The target is a PilT domain-containing protein from *Pseudanabaena* sp. ABRG5-3.

Target sequence: MNRHFVLDNNILVSALLVKNSAPFWVIKKVEEMGVILYSEATLLELNQVLNRKKFIKYFTVEEKQEFIVKLIESAEFN

Starting minibinder sequence: MKKLSEKEKRRMIQVVRLYLRLYKQDKEQLGKIFVNALMRLVERFARRHKSERAAKIKELARLFYESVKGGDTASADEIAEKLMKELEAL

Backbone model:
Amino acid sequence: MNRHFVLDNNILVSALLVKNSAPFWVIKKVEEMGVILYSEATLLELNQVLNRKKFIKYFTVEEKQEFIVKLIESAEFN
Amino acid sequence: MKKLSEKEKRRMIQVVRLYLRLYKQDKEQLGKIFVNALMRLVERFARRHKSERAAKIKELARLFYESVKGGDTASADEIAEKLMKELEAL
């Protein structure tokens, strides 16, 4: 039975910033148990947050794109 | 097997729909993300389900990707509509 999980964008950002962190493993577990439920509004917000200047030193544009591509590939949008 | 292909169909339709709604609102940065996501889903689908319709969907997805990368939004919108029709026919 597939469960739908709503995750705060803060969890997603933290998972990208720190591999093997608690947020990182939460996302991995959620994907094993069900599917992340997302929305157009929260996707746009996530993209804007990840474009902030303070994150430039932590990941490349390519890493940001790949993260969002994988999210869109696996998530369900309402 | 049929259940898995229905899930794959829904995912591909979802990505095309996201493109059509968000790209038109000057979200150009996201356009490339959407076509990359679609290409990954379509290539996986076509590898698993070798059919004439799967091949057509893969070719349309390639043309869609090229149109978005080239900035040709009129062509990209037309191809996205064709993609939607083919995906719904699966």
């Amino acid at each position: 039975m597939n469960r739908h999980f709503v995750l705060d964008n803060n969890i997603l950002v933290s998972a990208l910033l720190v591999k093997n962190s608690a947020p990182f493993w939460v996302i991995k577990k959620v994907e094993e148990m069900g599917v992340i439920l997302y929305s157009e509004a929260t996707l746009l917000e996530l993209n804007q947050v990840l474009n902030r200047k303070k994150f430039i030193k932590y990941f490349t544009v390519e890493e940001k794109q790949e993260f969002i591509v994988k999210l869109i590939e696996s998530a369900e949008f309402n | 097997m049929k259940k898995l292909s229905e899930k794959e169909k829904r995912r591909m339709i979802q990505v095309v729909r996201l493109y059509l709604r968000l790209y038109k609102q000057d979200k150009e940065q996201l356009g490339k993300i959407f076509v990359n996501a679609l290409m990954r889903l379509v290539e996986r689908f076509a590898r698993r389900h070798k059919s004439e319709r799967a091949a057509k969907i893969k070719e349309l997805a390639r043309l869609f990707y090229e149109s978005v990368k080239g900035g040709d939004t009129a062509s990209a919108d037309e191809i996205a509509e064709k993609l939607m029709k083919e995906l719904e026919a699966l």

Binding was never measured, and every structure and outcome below is a computed prediction.

## Round 1: V15→F/I33→L

With V15→F/I33→L, predicted binding suffers relative to the starting design. In the binder's first helix, V15 only grazes the target's I72, whereas F15 rests against it. In the second helix, L33 keeps the isoleucine's contact with target I68 but loses Q65. Binder Q14 and L18 also come away from target F77, so the new ring may cost packing nearby, although the two substitutions cannot be judged separately. The starting design remains the current lead.

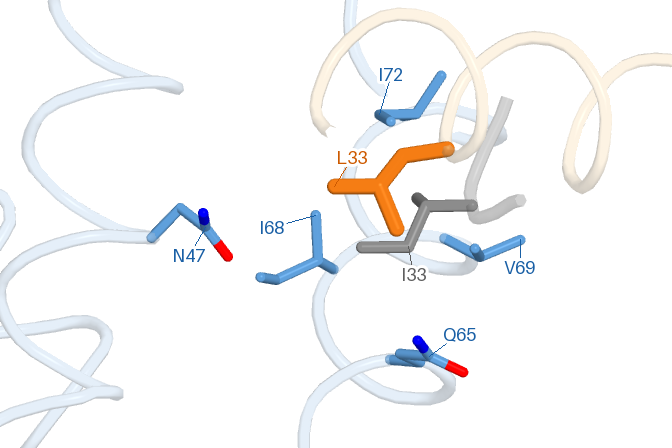
I33→L near target Q65, I68, V69 and I72, with the old side chain in gray, the new one in orange and target residues in blue. These views use one predicted model apiece and draw its polar contacts as dashes; the text counts only contacts that most of the models share.

## Round 2: L18→M/A37→I

For this binder, L18→M/A37→I is predicted to hinder binding severely. In the current lead, L18 of the first helix lies against target E40 and F77, and A37 of the second against V69. The variant cannot be placed on the target with confidence. A branched isoleucine may not fit where alanine sits, or flexible methionine may fill the leucine's space poorly. Neither is kept.

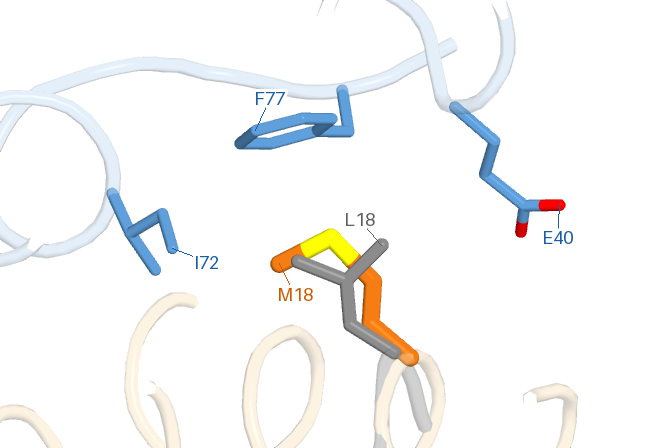
L18→M laid onto the earlier design's pose, with target E40, I72 and F77.

## Round 3: N36→D

Following N36→D, the binder is expected to bind more weakly. N36, in the second helix, only brushes target V69, while D36 leans on target Q65 and forms a hydrogen bond with it. The added contact does not explain the decline, and the current lead stands.

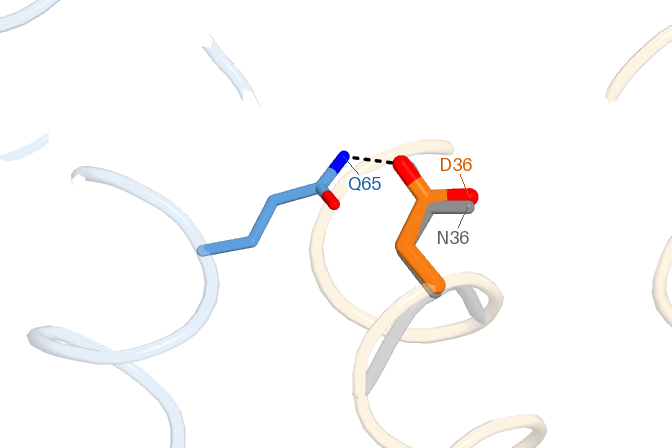
N36→D and target Q65, with the old binder laid onto the new pose.

## Round 4: R11→Y

The R11→Y variant is predicted to be a far looser binder than the current lead. From the first helix, R11 donates hydrogen bonds to the backbone of target S74 and A75, where a target helix gives way to a loop. With tyrosine, no reliable complex emerges. Arginine's flexible reach and positive tip suit exposed carbonyl oxygens, and a rigid, neutral ring probably cannot replace them. R11 stays.

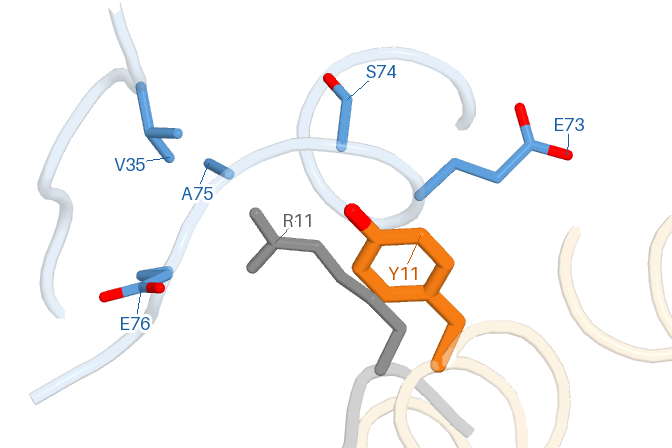
R11→Y beside target V35, E73, S74, A75 and E76.

## Round 5: F34→A

The predicted verdict on F34→A is an improved binder. F34, in the second helix, presses on target L43 and I72, while alanine hardly reaches I72. Other binder residues take over: V15 settles on I72, L18 reaches L43, and Q25 forms a hydrogen bond with target E40. The ring may have been keeping the first helix from seating fully. This variant becomes the current lead.

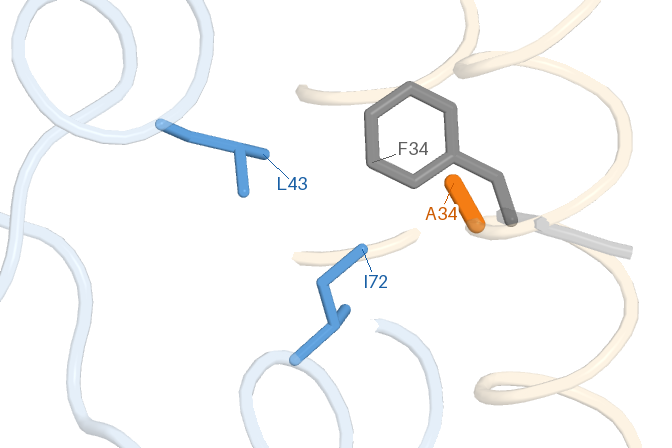
F34→A opposite target L43 and I72.

## Round 6: L18→F

The L18→F change badly hurts predicted binding. Both side chains touch target E40, L43, I72 and F77, but the surroundings change. Binder V15 loses I72, Q14 loses its hydrogen bond to the F77 backbone, and R11 switches backbone partners. Leucine seems already to fill this space, so a larger ring plausibly displaces its neighbours. L18 is retained.

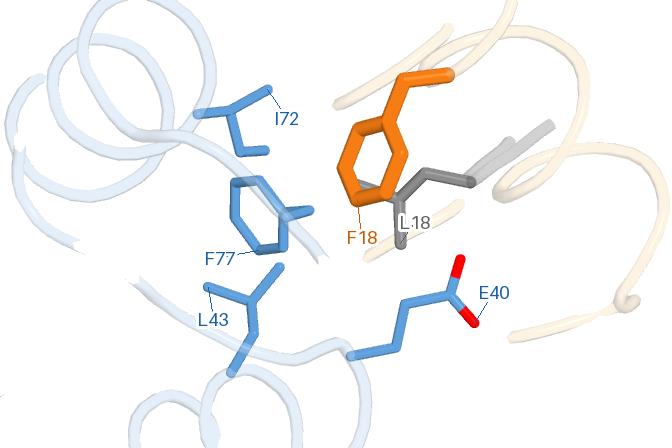
L18→F among target E40, L43, I72 and F77.

## Round 7: N36→D

When N36→D is made in the binder carrying A34, predicted binding improves. Here N36 rests on target V69 and D36 only skims it, which does not account for the gain. The substitution that lost ground in round 3 now enters the current lead, showing how much an outcome can depend on the rest of the binder.

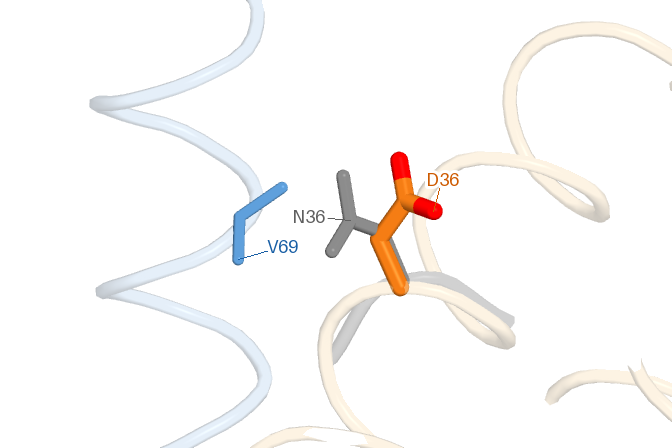
N36→D next to target V69.

## Round 8: L41→R

For this binder, L41→R hinders modelled binding. L41, in the second helix, lies against target E73, and arginine exchanges that packing for a hydrogen bond to the E73 backbone. Binder Q14 meanwhile loses its hold on target A75 and E76. The new bond apparently does not repay these losses, and the substitution is set aside.

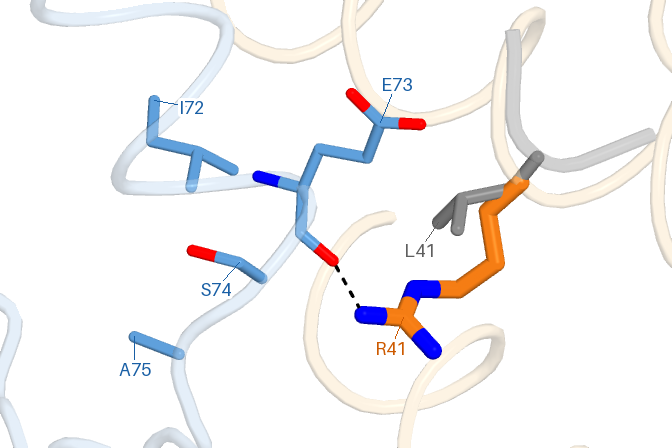
L41→R near target I72, E73, S74 and A75.

## Round 9: Q25→D/A37→G

Following Q25→D/A37→G, the binder is predicted to bind much more weakly. Q25, late in the first helix, forms a hydrogen bond with target E40, whereas D25 touches L44 in a shifted pose. A37 sits against target I72 and E73, but glycine makes no lasting contact. Aspartate may be repelled by E40, and glycine both removes a methyl group and tends to loosen helices. Either could be responsible, and both are dropped.

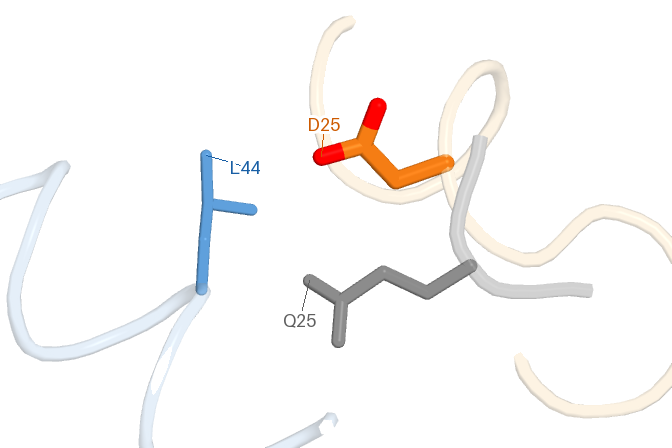
Q25→D and target L44, with the old binder laid onto the new pose.

## Round 10: R21→D/Q25→K/I33→L/L41→R

The R21→D/Q25→K/I33→L/L41→R variant is likely tighter than the current lead, according to the prediction. In the first helix, R21 gives up its salt bridge with target E40, and D21 puts a like charge nearby. K25, a turn further along, supplies a new salt bridge and packs against E40. L33 covers target Q65, I68 and V69 as isoleucine did. R41 again bonds to the E73 backbone, this time also packing against that residue.

Target E40 thus keeps a positive partner, which may offset the unfavorable aspartate. No single substitution can take the credit, and all four are carried forward.

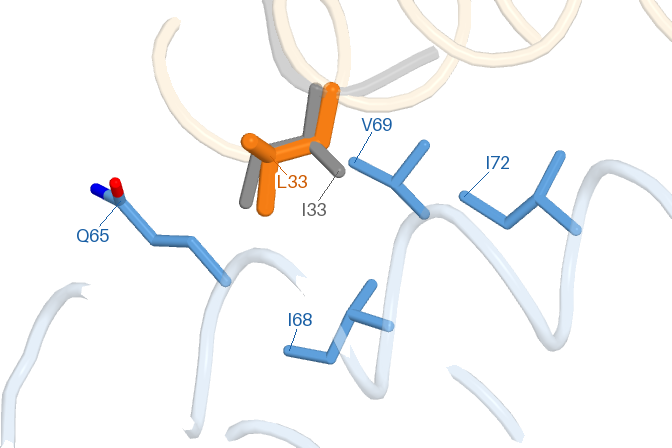
I33→L against target Q65, I68, V69 and I72.

## Round 11: R10→Q/L22→I/K25→R/A34→V

The predicted verdict on R10→Q/L22→I/K25→R/A34→V is a greatly impaired binder. Q10 loses the arginine's faint contact with target E76. I22 still touches target E40, and R25 preserves the salt bridge but not the lysine's packing. V34 makes less contact with target I72 than alanine does, and binder V15 loses I72 as the pose moves. Isoleucine and valine branch close to the backbone and may fit these helices poorly, but the cause is not isolated. The current lead is unchanged.

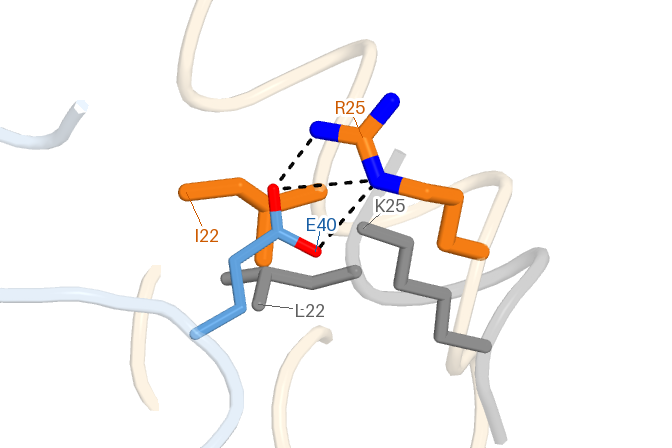
L22→I and K25→R near target E40, with the old binder laid onto the new pose.

## Round 12: H49→F

The H49→F change sharply hurts predicted binding. Position 49 lies in a binder loop, and neither side chain has a lasting contact with the target. Yet the pose shifts, and binder L22 and K25 no longer pack against target E40. The effect is presumably indirect, and the contacts do not reveal its origin. H49 stays.

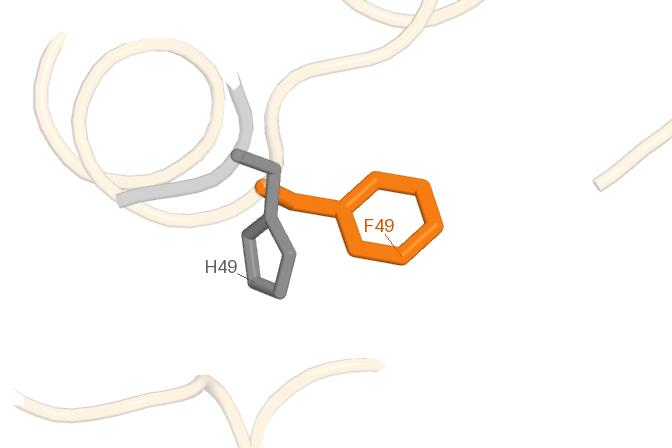
H49→F, with the old binder laid onto the new pose and no target residue close enough to draw.

## Round 13: R10→N

With R10→N, predicted binding is essentially unaffected. R10, in the first helix, only grazes target E76, and asparagine falls short of it. Binder R11 also slips off target V35. The positive charge at position 10 seems to contribute little, and the current lead is kept.

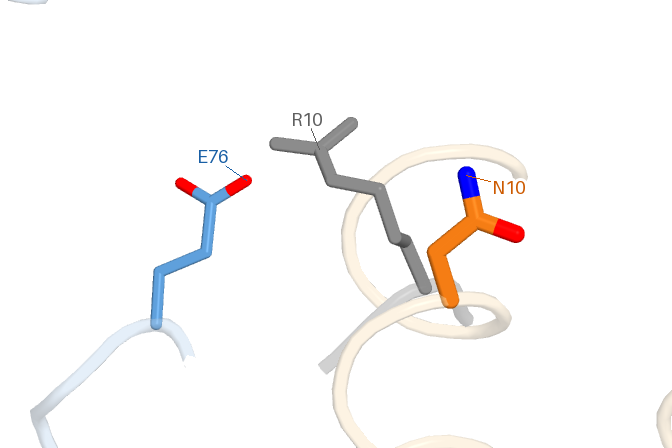
R10→N near target E76.

## Round 14: M1→S/R10→F

For this binder, M1→S/R10→F is predicted to help binding. Neither residue at the binder's N-terminus holds the target. F10, however, lies against target E76, and neighbouring R11 gains a salt bridge with that glutamate. The ring may cover the glutamate's hydrocarbon stem while the arginine pairs with its charge. This makes F10 the likelier contributor, though it is not tested alone. Both substitutions join the current lead.

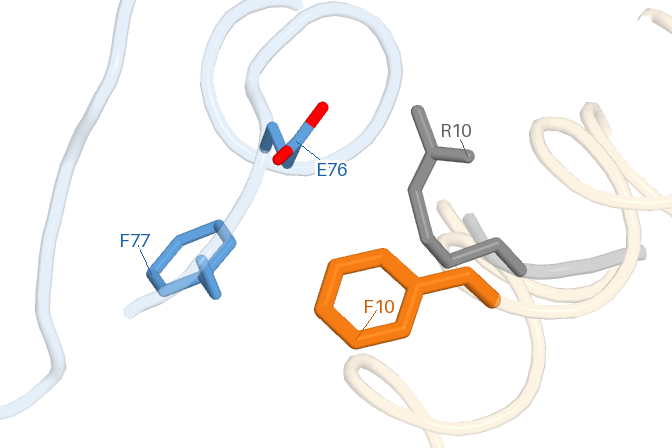
R10→F beside target E76 and F77.

## Round 15: K7→Y

Following K7→Y, the binder is expected to bind about as strongly as before. K7, early in the first helix, hardly touches target N2, while Y7 forms a hydrogen bond with E76. Binder R11 gives up V35 and its E76 salt bridge and returns to the target's S74 and A75 backbone. The exchanges appear to cancel, and K7 is retained.

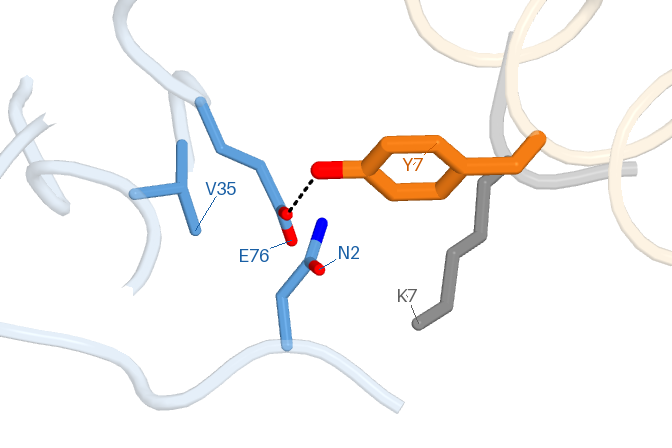
K7→Y with target N2, V35 and E76.

## Round 16: A34→D

The A34→D variant is likely far looser than the current lead in the model. A34 makes only light contact with target I72, and aspartate leaves the binder without a dependable placement. Forcing a carboxylate toward this hydrophobic patch would probably strip it of water without offering a partner. A34 stays.

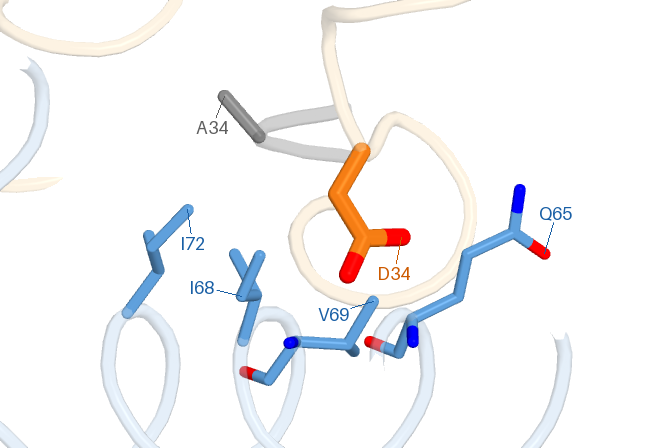
A34→D laid onto the earlier design's pose, with target Q65, I68, V69 and I72.

## Round 17: R11→S/A34→L

The predicted verdict on R11→S/A34→L is a severely impaired binder. In the current lead, R11 lies on target V35 and pairs with E76, while A34 sits just off I72. The variant yields no trustworthy complex. Serine lacks arginine's reach and charge, and leucine adds bulk where removing it helped, so either may contribute. Both are discarded.

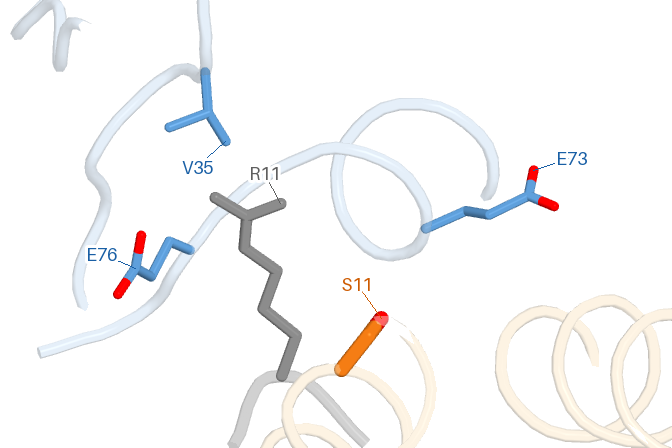
R11→S near target V35, E73 and E76.

## Round 18: A34→L

The A34→L change alone hurts predicted binding. L34 packs against target I72, but binder V15 loses that contact, and R11 leaves V35 and its E76 salt bridge. Like phenylalanine, leucine seems to claim I72 at the first helix's expense. The milder decline than in round 17 suggests that losing R11 contributed there. A34 is retained.

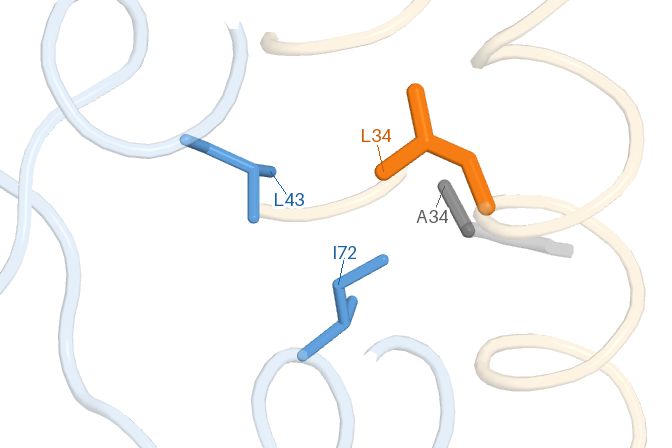
A34→L opposite target L43 and I72.

## The final design

The best design is that of round 14, carrying M1→S/R10→F/R21→D/Q25→K/I33→L/F34→A/N36→D/L41→R. Its interface is modelled with confidence, and it is predicted to bind far better than the start.

Final sequence: SKKLSEKEKFRMIQVVRLYLDLYKKDKEQLGKLAVDALMRRVERFARRHKSERAAKIKELARLFYESVKGGDTASADEIAEKLMKELEAL

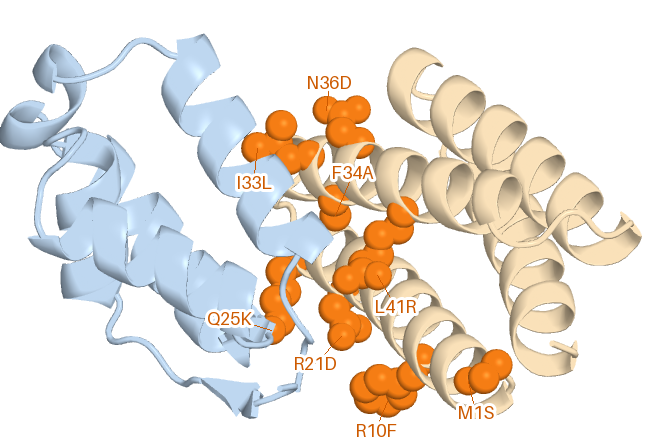
The final complex, with the target in pale blue, the binder in pale orange and side chains that differ from the start as orange spheres.

## What the target wants

The predictions favor two helices presenting modestly sized hydrophobic side chains to the target's L43, I68, V69, I72 and F77. Binder V15, L18, L30, L33 and A37 form this centre. Position 34 does best as alanine, apparently leaving room for the first helix.

Around that centre, the target's glutamates are met mainly by long, positive side chains. Binder K25 pairs with E40, R40 with E66 and E73, R44 with E73, and R11 with E76, where F10 adds packing. R11 is especially worth keeping, since both variants lacking it lose a reliable pose. D36 and R41 belong to the best design, but each also appears alone in a variant predicted to be weaker, so neither is a general rule.

The predictions disfavor an aromatic ring at binder position 18, bulk or negative charge at 34, and phenylalanine at 49, despite its lack of target contact. Both variants that replace A37 also fare very poorly, though each carries a second substitution. Above all, the predictions favor side chains that fit without displacing their neighbours from the target.